The target is Immunity protein 8 from Bacteroidota.

Target sequence: MEDFELWLEFENVDYSGSDVENEFCNIQVDLPDGRHYGINVWTYKFLNSAILQDEKSGNNLNGLYLPSPDLFVRELTRDCIEKVIADILRHGDIENVLNPSVIL

Starting nanobody, numbered sequentially along the chain: EVQLVESGGRLVRTGGSLRLSCAASGFVDSIGLVGWFRQAPGKEREVVAAINIVTGAAWHADSVKGRFTISRDNAKNTVYLQMNSLKPEDTAVYYCAAISPQHSSKEFFIYWGQGTQVTVSS

The predicted pose of the binder on its target:
Amino acid sequence: MEDFELWLEFENVDYSGSDVENEFCNIQVDLPDGRHYGINVWTYKFLNSAILQDEKSGNNLNGLYLPSPDLFVRELTRDCIEKVIADILRHGDIENVLNPSVIL
Amino acid sequence: EVQLVESGGRLVRTGGSLRLSCAASGFVDSIGLVGWFRQAPGKEREVVAAINIVTGAAWHADSVKGRFTISRDNAKNTVYLQMNSLKPEDTAVYYCAAISPQHSSKEFFIYWGQGTQVTVSS
């Protein structure tokens, strides 16, 4: 099943100055059967940036831990997200491949 | 829960400068992106600038590029908007807003301040 609609946070705020490989965003996925998901997405590089910032600022016990996102990707572009969501749907229901908290 | 409080808005002459502050309190660890927005009377709210407070990457709308600069001071949990070369068309209520990198929602910015008025006289 690859017939889905994407709402991408980065398309609704002009991120033209941001690094698409070092960023985070929220996305929403709507399936034809009415299922609706909210997914918190980080790039791989943003994880490292977040760890370093926490160590510097003292947050999360000086970077001892951090709450994870729902999904990691290489870059925050529509093409990348479309391919990723399509591939996830080939493996199963989004909430089972990722986690149940993404159900909206 | 995060509270955002804007300050620094006032009346200035054309060509003048102001610095707005957005102070965050509460669970500030949950903030990843901060934006400055403005809304003039009868107009839609528009984004002016945004900064990823984790990476330091910043963005400015074309209408303010070269005149306004967004910045952060993570030690003070504060984001600033330095406004130079102010014009009458910059007159608006300015809001700061924030997004958590760990929160999924239908809304872009989850936390909003109450706004601070900037008035630029001719």
């Amino acid at each position: 099943m690859e017939d889905f609609e994407l709402w991408l946070e980065f398309e609704n705020v002009d991120y033209s100055g941001s690094d698409v490989e070092n960023e985070f965003c929220n996305i929403q996925v709507d399936l034809p059967d009415g299922r609706h998901y909210g997914i918190n997405v980080w790039t791989y590089k943003f994880l490292n940036s977040a760890i370093l910032q926490d160590e510097k600022s003292g947050n999360n016990l000086n970077g001892l831990y951090l709450p994870s996102p729902d999904l990691f990707v290489r870059e925050l572009t529509r093409d990348c997200i479309e391919k990723v969501i399509a591939d996830i749907l080939r493996h199963g229901d989004i909430e089972n491949v990722l986690n149940p908290s993404v159900i909206l | 829960e995060v509270q955002l409080v804007e300050s620094g808005g006032r009346l200035v002459r054309t060509g003048g400068s102001l610095r707005l502050s957005c102070a965050a309190s509460g669970f500030v660890d949950s903030i990843g992106l901060v934006g400055w927005f403005r809304q003039a009377p009868g107009k839609e709210r528009e984004v002016v600038a945004a900064i990823n407070i984790v990476t330091g990457a910043a963005w400015h709308a074309d209408s303010v590029k070269g005149r306004f600069t967004i910045s952060r001071d993570n030690a003070k949990n504060t984001v600033y908007l330095q406004m130079n070369s102010l014009k009458p068309e910059d007159t608006a209520v300015y809001y700061c807003a924030a997004i958590s990198p760990q929160h999924s929602s239908k809304e872009f910015f989850i936390y909003w301040g109450q706004g601070t008025q900037v008035t630029v006289s001719s």

Every structure and every effect on binding described here was computed from a model of the interface, and none was measured.

## Step 1: position 52

The first swap changed asparagine 52 to threonine in the binder's CDR2, where Asn52 hydrogen-bonded to target Glu23. With this swap, predicted binding went down. The variant could not be placed reliably on the target, perhaps because threonine was too short to reach Glu23. The starting design remained the parent sequence, the base for the next swap.

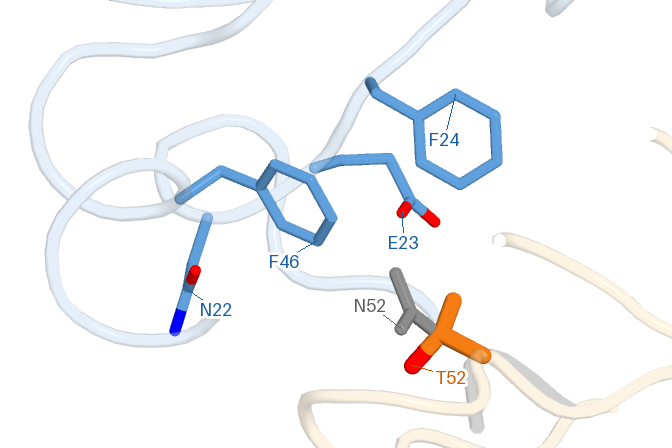
Asparagine 52 to threonine, overlaid on the parent's pose near target Glu23, with the old side chain gray, the new one orange and target residues blue. In every panel, a dashed line is a polar contact in that particular model; the text goes by what most predictions agree on, which may be fewer bonds.

## Step 2: position 32

Changing glycine 32 to alanine altered a CDR1 residue that only grazed target Phe24. Engagement was predicted to be impaired, and the swap was dropped. No dependable pose emerged, but the loop may have needed glycine's small size or backbone freedom.

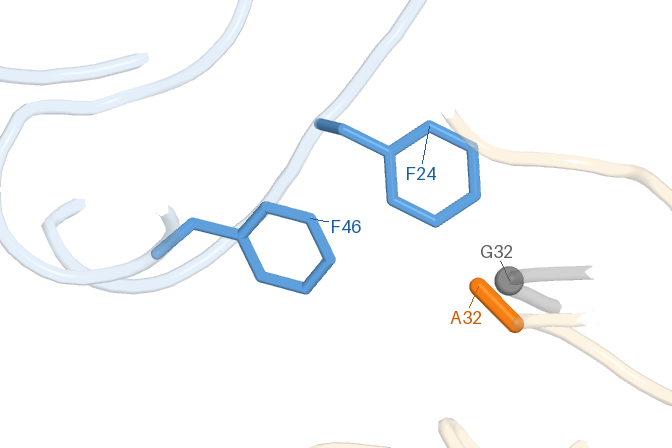
Glycine 32 to alanine, near target Phe24 and Phe46.

## Step 3: positions 101 and 108

Two CDR3 swaps came together, proline 101 to alanine and phenylalanine 108 to valine. Pro101 lay against target Phe24, Trp42 and Phe46, its backbone hydrogen-bonded to Asn40 and Trp42, while Phe108 rested on target Trp7 and Glu9. The variant was predicted to bind worse and was set aside. Its pose was uncertain, and either smaller side chain could have cost nonpolar contact.

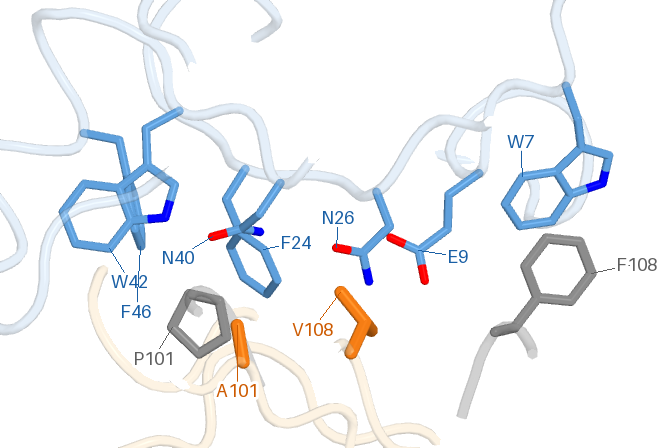
Proline 101 to alanine and phenylalanine 108 to valine, overlaid on the parent's pose near target Trp7, Phe24 and Trp42.

## Step 4: positions 99 and 104

This step changed isoleucine 99 to aspartate and serine 104 to lysine in CDR3. Ile99 touched target Glu9 and Phe24, whereas Ser104 scarcely reached target Asn26. Predicted binding rose sharply, and the variant became the parent sequence.

Lys104 formed a salt bridge with target Asp70, lay against Asn40 and hydrogen-bonded to the side chain and backbone of target Ser101. Asp99 sat close to the like charge of target Glu9. The chemistry pointed to lysine as the useful change, although this step did not separate the two.

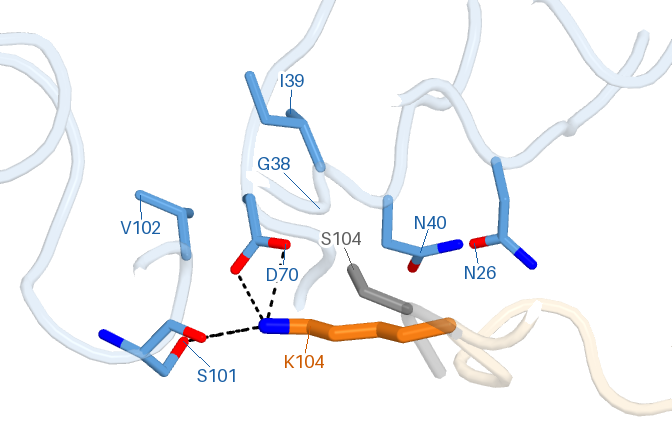
Serine 104 to lysine, near target Asn40, Asp70 and Ser101.

## Step 5: positions 104 and 109

Next came lysine 104 to aspartate and phenylalanine 109 to isoleucine, replacing CDR3 partners of target Asp70 and Tyr15, respectively. Modelled engagement was impaired, so the parent sequence stood. Asp104 brought a negative charge near Asp70, and Ile109 found no lasting contact. Repulsion, lost aromatic packing or both could have been responsible.

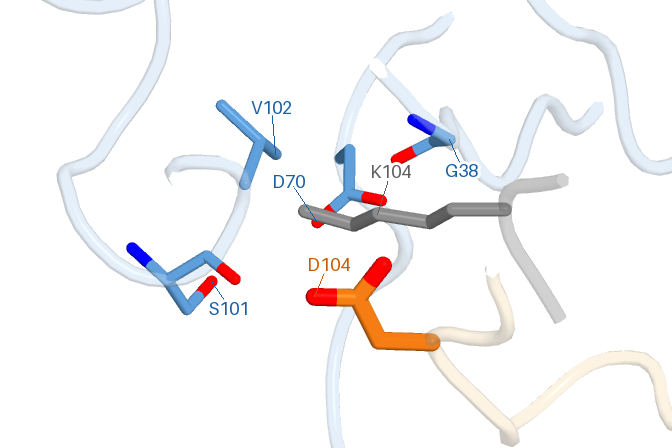
Lysine 104 to aspartate near target Asp70, with the parent overlaid on the variant's pose.

## Step 6: position 102

The swap of glutamine 102 to tyrosine replaced a CDR3 residue that touched target Pro67 and hydrogen-bonded to its backbone. The variant was expected to bind better and became the parent sequence. Tyr102 kept both interactions and added packing against target Trp42, while neighboring backbone hydrogen bonds rearranged. Tyrosine probably suited the site by offering a broad ring as well as a hydrogen-bond donor.

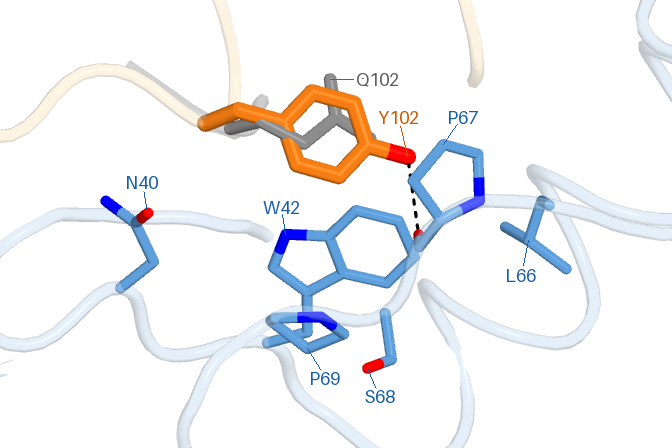
Glutamine 102 to tyrosine, near target Trp42 and Pro67.

## Step 7: positions 33 and 106

This step paired leucine 33 to arginine in CDR1 with lysine 106 to arginine in CDR3. Leu33 contacted target Tyr15, and Lys106 lay on target Trp7 and Gln28. Predicted binding stayed about level, and neither swap was kept.

Arg33 formed salt bridges with target Glu9 and Glu23, but Arg106 lacked the Trp7 contact, and binder residues 102 to 104 lost hydrogen bonds. Gains and losses may have cancelled.

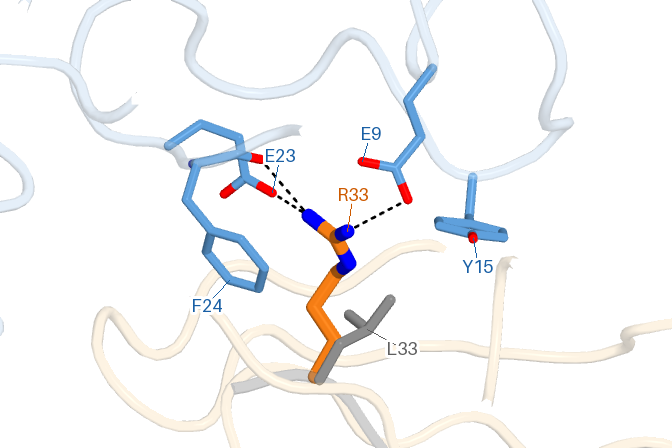
Leucine 33 to arginine, near target Glu9, Tyr15 and Glu23.

## Step 8: positions 55 and 100

The swaps were threonine 55 to alanine in CDR2 and serine 100 to tyrosine in CDR3. Thr55 rested on target Phe46, and Ser100 brushed target Phe24. Engagement was predicted to be severely impaired, and the pair was discarded. Ala55 only skimmed target Asn22 and Ser49, and Tyr100 still made little contact with Phe24. These modest changes did not explain so large a decline.

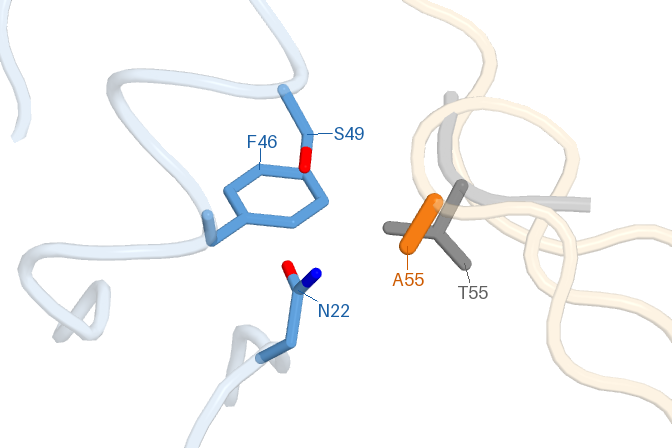
Threonine 55 to alanine, near target Asn22, Phe46 and Ser49.

## Step 9: position 101

Changing proline 101 to leucine replaced a residue that now touched target Phe24 and Trp42, with a backbone hydrogen bond to the latter. The variant was predicted to bind better and became the parent sequence. Leu101 lost the hydrogen bond but contacted target Phe46 as well as both other rings. A larger nonpolar side chain apparently filled this aromatic patch more completely.

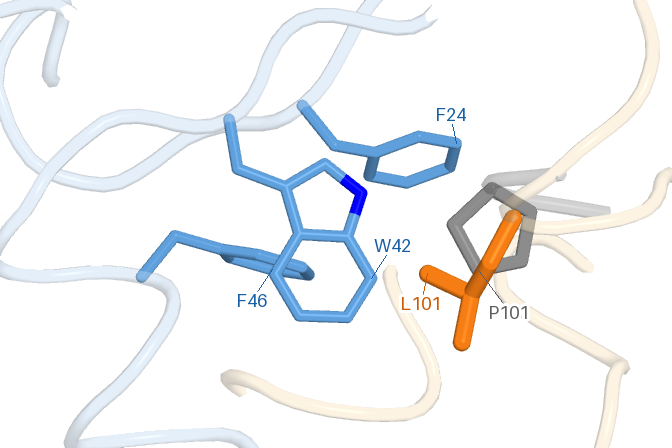
Proline 101 to leucine, near target Phe24, Trp42 and Phe46.

## Step 10: positions 33 and 108

Here leucine 33 to arginine was combined with phenylalanine 108 to proline. Leu33 touched target Tyr15, while Phe108 contacted target Trp7, Glu9 and Val13. Computed binding went up, and both swaps entered the parent sequence.

Arg33 lay against target Tyr15 and Phe24 and formed a salt bridge with Glu23. Pro108 made little contact, but binder Asp99 now packed against Phe24 and no longer crowded Glu9. Better charge pairing was a plausible reason, though neither swap was tested alone.

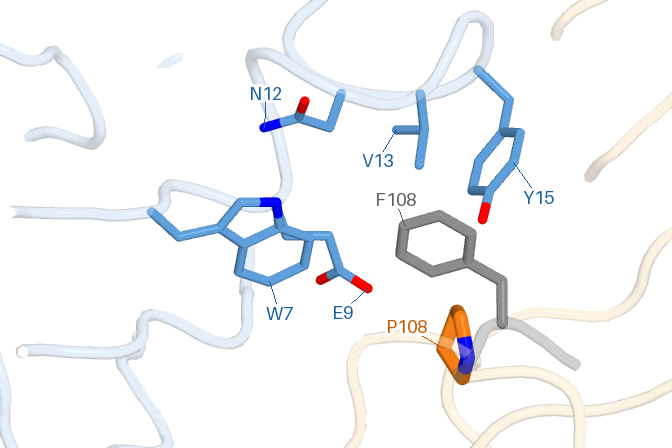
Phenylalanine 108 to proline, near target Trp7, Glu9 and Tyr15.

## Step 11: positions 54 and 104

This step changed valine 54 to isoleucine and lysine 104 to proline. Val54, in CDR2, sat against the target's helical residues Phe46, Ser49 and Ala50, while Lys104 held target Asp70 and Ser101 and made a backbone hydrogen bond to Gln28. Modelled engagement was greatly impaired, and the parent sequence stood.

Ile54 added contact with target Gln53, whereas Pro104 lost all of lysine's polar interactions. Proline, with neither a charge nor a backbone NH, was the likelier cause, although isoleucine could not be cleared.

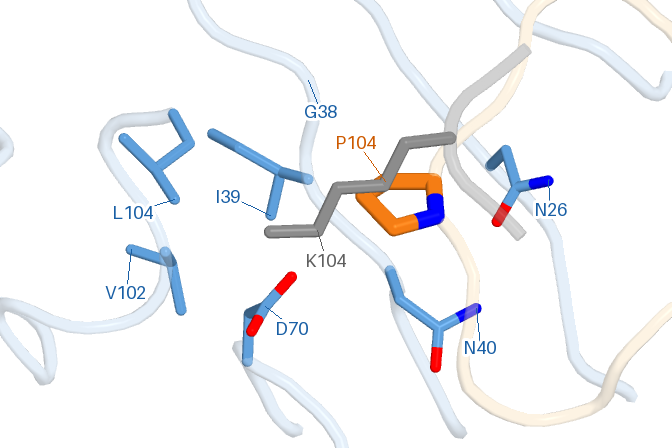
Lysine 104 to proline, near target Gly38, Asn40 and Asp70.

## Step 12: positions 29 and 110

The swaps were aspartate 29 to serine in CDR1 and isoleucine 110 to glutamine in CDR3. Asp29 touched target Asn59 and Asn60 and hydrogen-bonded to the Asn60 backbone, while Ile110 had no persistent partner. The variant was expected to bind about equally and was not kept. Ser29 made its own hydrogen bond to Asn60, probably a fair exchange, and Gln110 also lacked a steady contact.

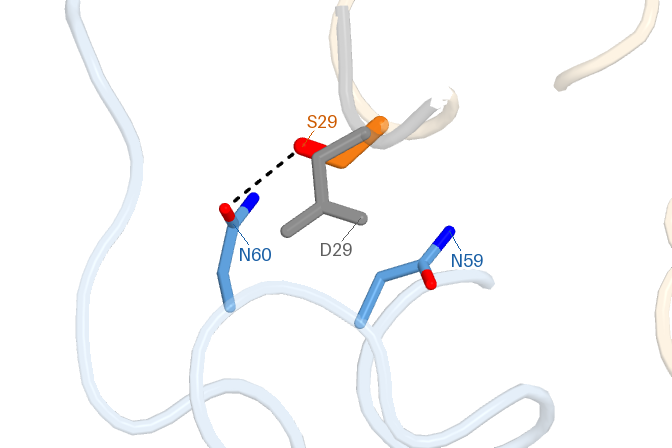
Aspartate 29 to serine, near target Asn59 and Asn60.

## Step 13: position 55

The swap of threonine 55 to alanine, at the contact with target Phe46, was now made alone. Predicted binding stayed put, and the parent sequence was unchanged. Ala55 still reached Phe46, so a methyl group seemed sufficient. This cast suspicion on Tyr100 in step 8, although the parent had differed then.

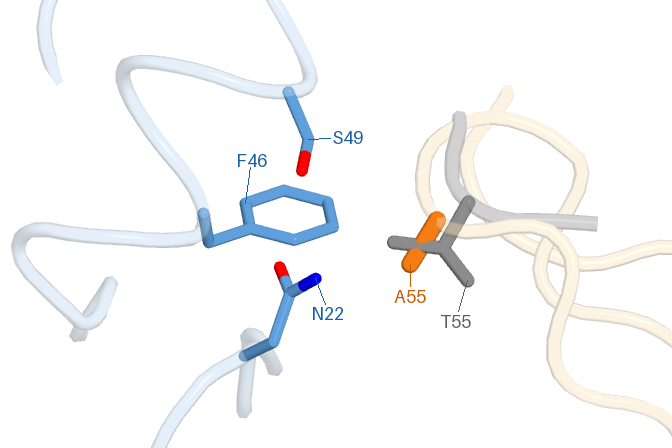
Threonine 55 to alanine, beside target Phe46 and Ser49.

## Step 14: position 104

Changing lysine 104 to serine restored the starting residue in place of the partner of target Asp70 and Ser101. Engagement was predicted to be impaired, so lysine stayed. Ser104 touched target Gly38 and Ile39 and hydrogen-bonded to the Gly38 backbone, but the salt bridge was gone and neighboring Tyr102 lost hydrogen bonds. This single swap supported the inference that lysine's reach and charge had mattered in steps 4, 5 and 11.

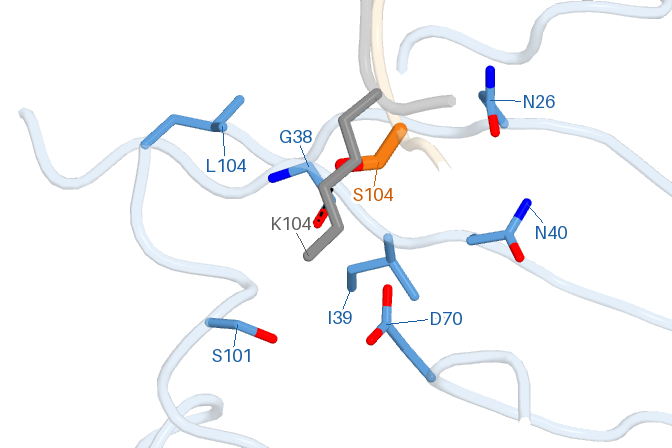
Lysine 104 to serine, near target Gly38, Ile39 and Asp70.

## Step 15: position 55

The swap of threonine 55 to tyrosine enlarged the residue resting on target Phe46. The variant was predicted to bind worse and was dropped. Tyr55 contacted target Asn22 instead, suggesting that its ring did not fit where threonine and alanine had.

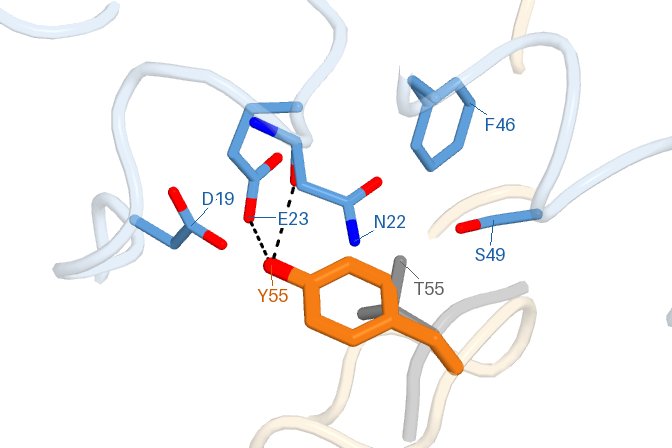
Threonine 55 to tyrosine, near target Asn22 and Phe46.

## Step 16: position 29

The change of aspartate 29 to serine, beside target Asn59 and Asn60, was repeated alone. Computed binding held steady, and the parent sequence stood. Ser29 again touched Asn59 and hydrogen-bonded to Asn60, implying that this neutral loop required no charged partner.

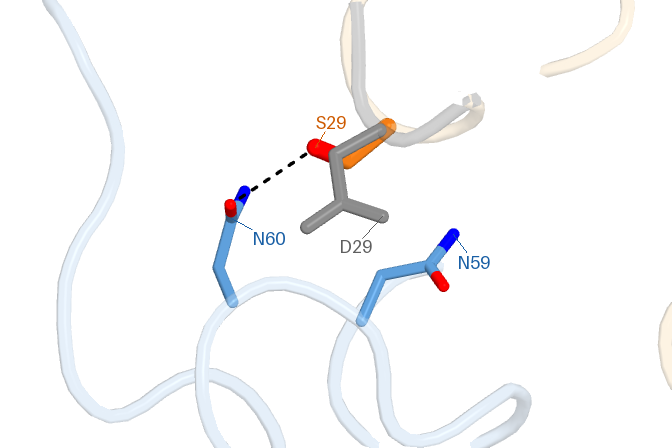
Aspartate 29 to serine, beside target Asn59 and Asn60.

## Step 17: position 101

Changing leucine 101 to tyrosine altered the residue seated on target Phe24, Trp42 and Phe46. Engagement was predicted to be preserved, and leucine was retained. Tyr101 touched the same rings and gained a backbone hydrogen bond to target Asn40, while binder Tyr102 lost its own to that residue. The patch seemed to accept either bulky side chain.

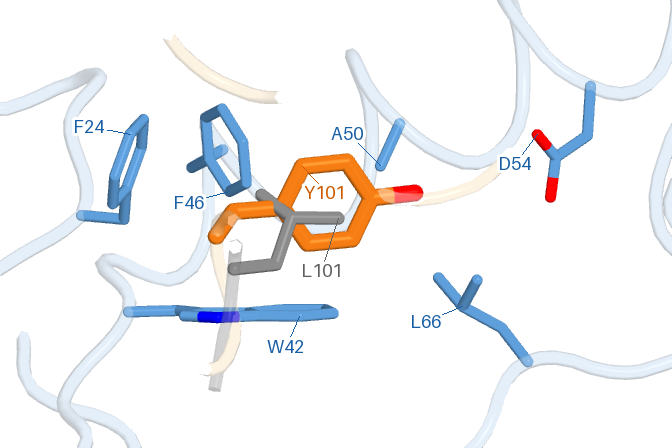
Leucine 101 to tyrosine, near target Phe24, Trp42 and Phe46.

## Step 18: position 29

The swap of aspartate 29 to glycine removed the side chain facing target Asn59 and Asn60. The variant was expected to bind about equally and was not adopted. Gly29 only grazed Asn59, suggesting that contacts at this position had contributed little.

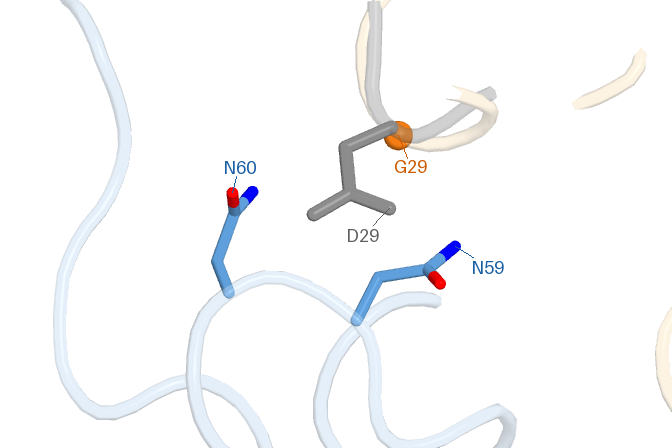
Aspartate 29 to glycine, near target Asn59 and Asn60.

## What the target wants from a binder

The best design was the parent sequence from step 10, predicted to bind far better than the start. It carried Arg33, Asp99, Leu101, Tyr102, Lys104 and Pro108, and its interface was modelled with confidence.

Final sequence: EVQLVESGGRLVRTGGSLRLSCAASGFVDSIGRVGWFRQAPGKEREVVAAINIVTGAAWHADSVKGRFTISRDNAKNTVYLQMNSLKPEDTAVYYCAADSLYHKSKEPFIYWGQGTQVTVSS

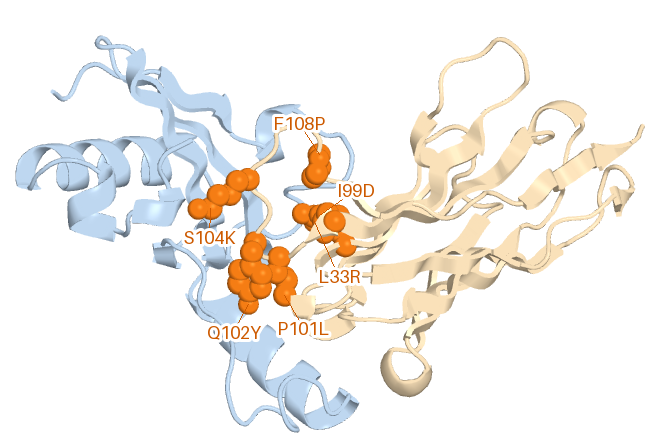
The final complex, with the target pale blue, the binder pale orange and side chains that differ from the start as orange spheres.

The predictions favored an interface carried by CDR3, with leucine or tyrosine at 101 against target Phe24, Trp42 and Phe46, a hydrogen-bonding aromatic at 102 by target Trp42 and Pro67, and a long, positive side chain at 104 reaching target Asp70. They also favored Arg33 beside target Glu23 when it came with Pro108. Asp99 arrived only alongside Lys104, so its own value remained unknown.

Elsewhere in the binder, the predictions favored keeping Gly32, Asn52 and a small residue at 55, while position 29 tolerated both replacements tried. They argued against aspartate, proline or serine at 104, tyrosine at 55 and, less directly, tyrosine at 100 or shrinking 101 and 108 together.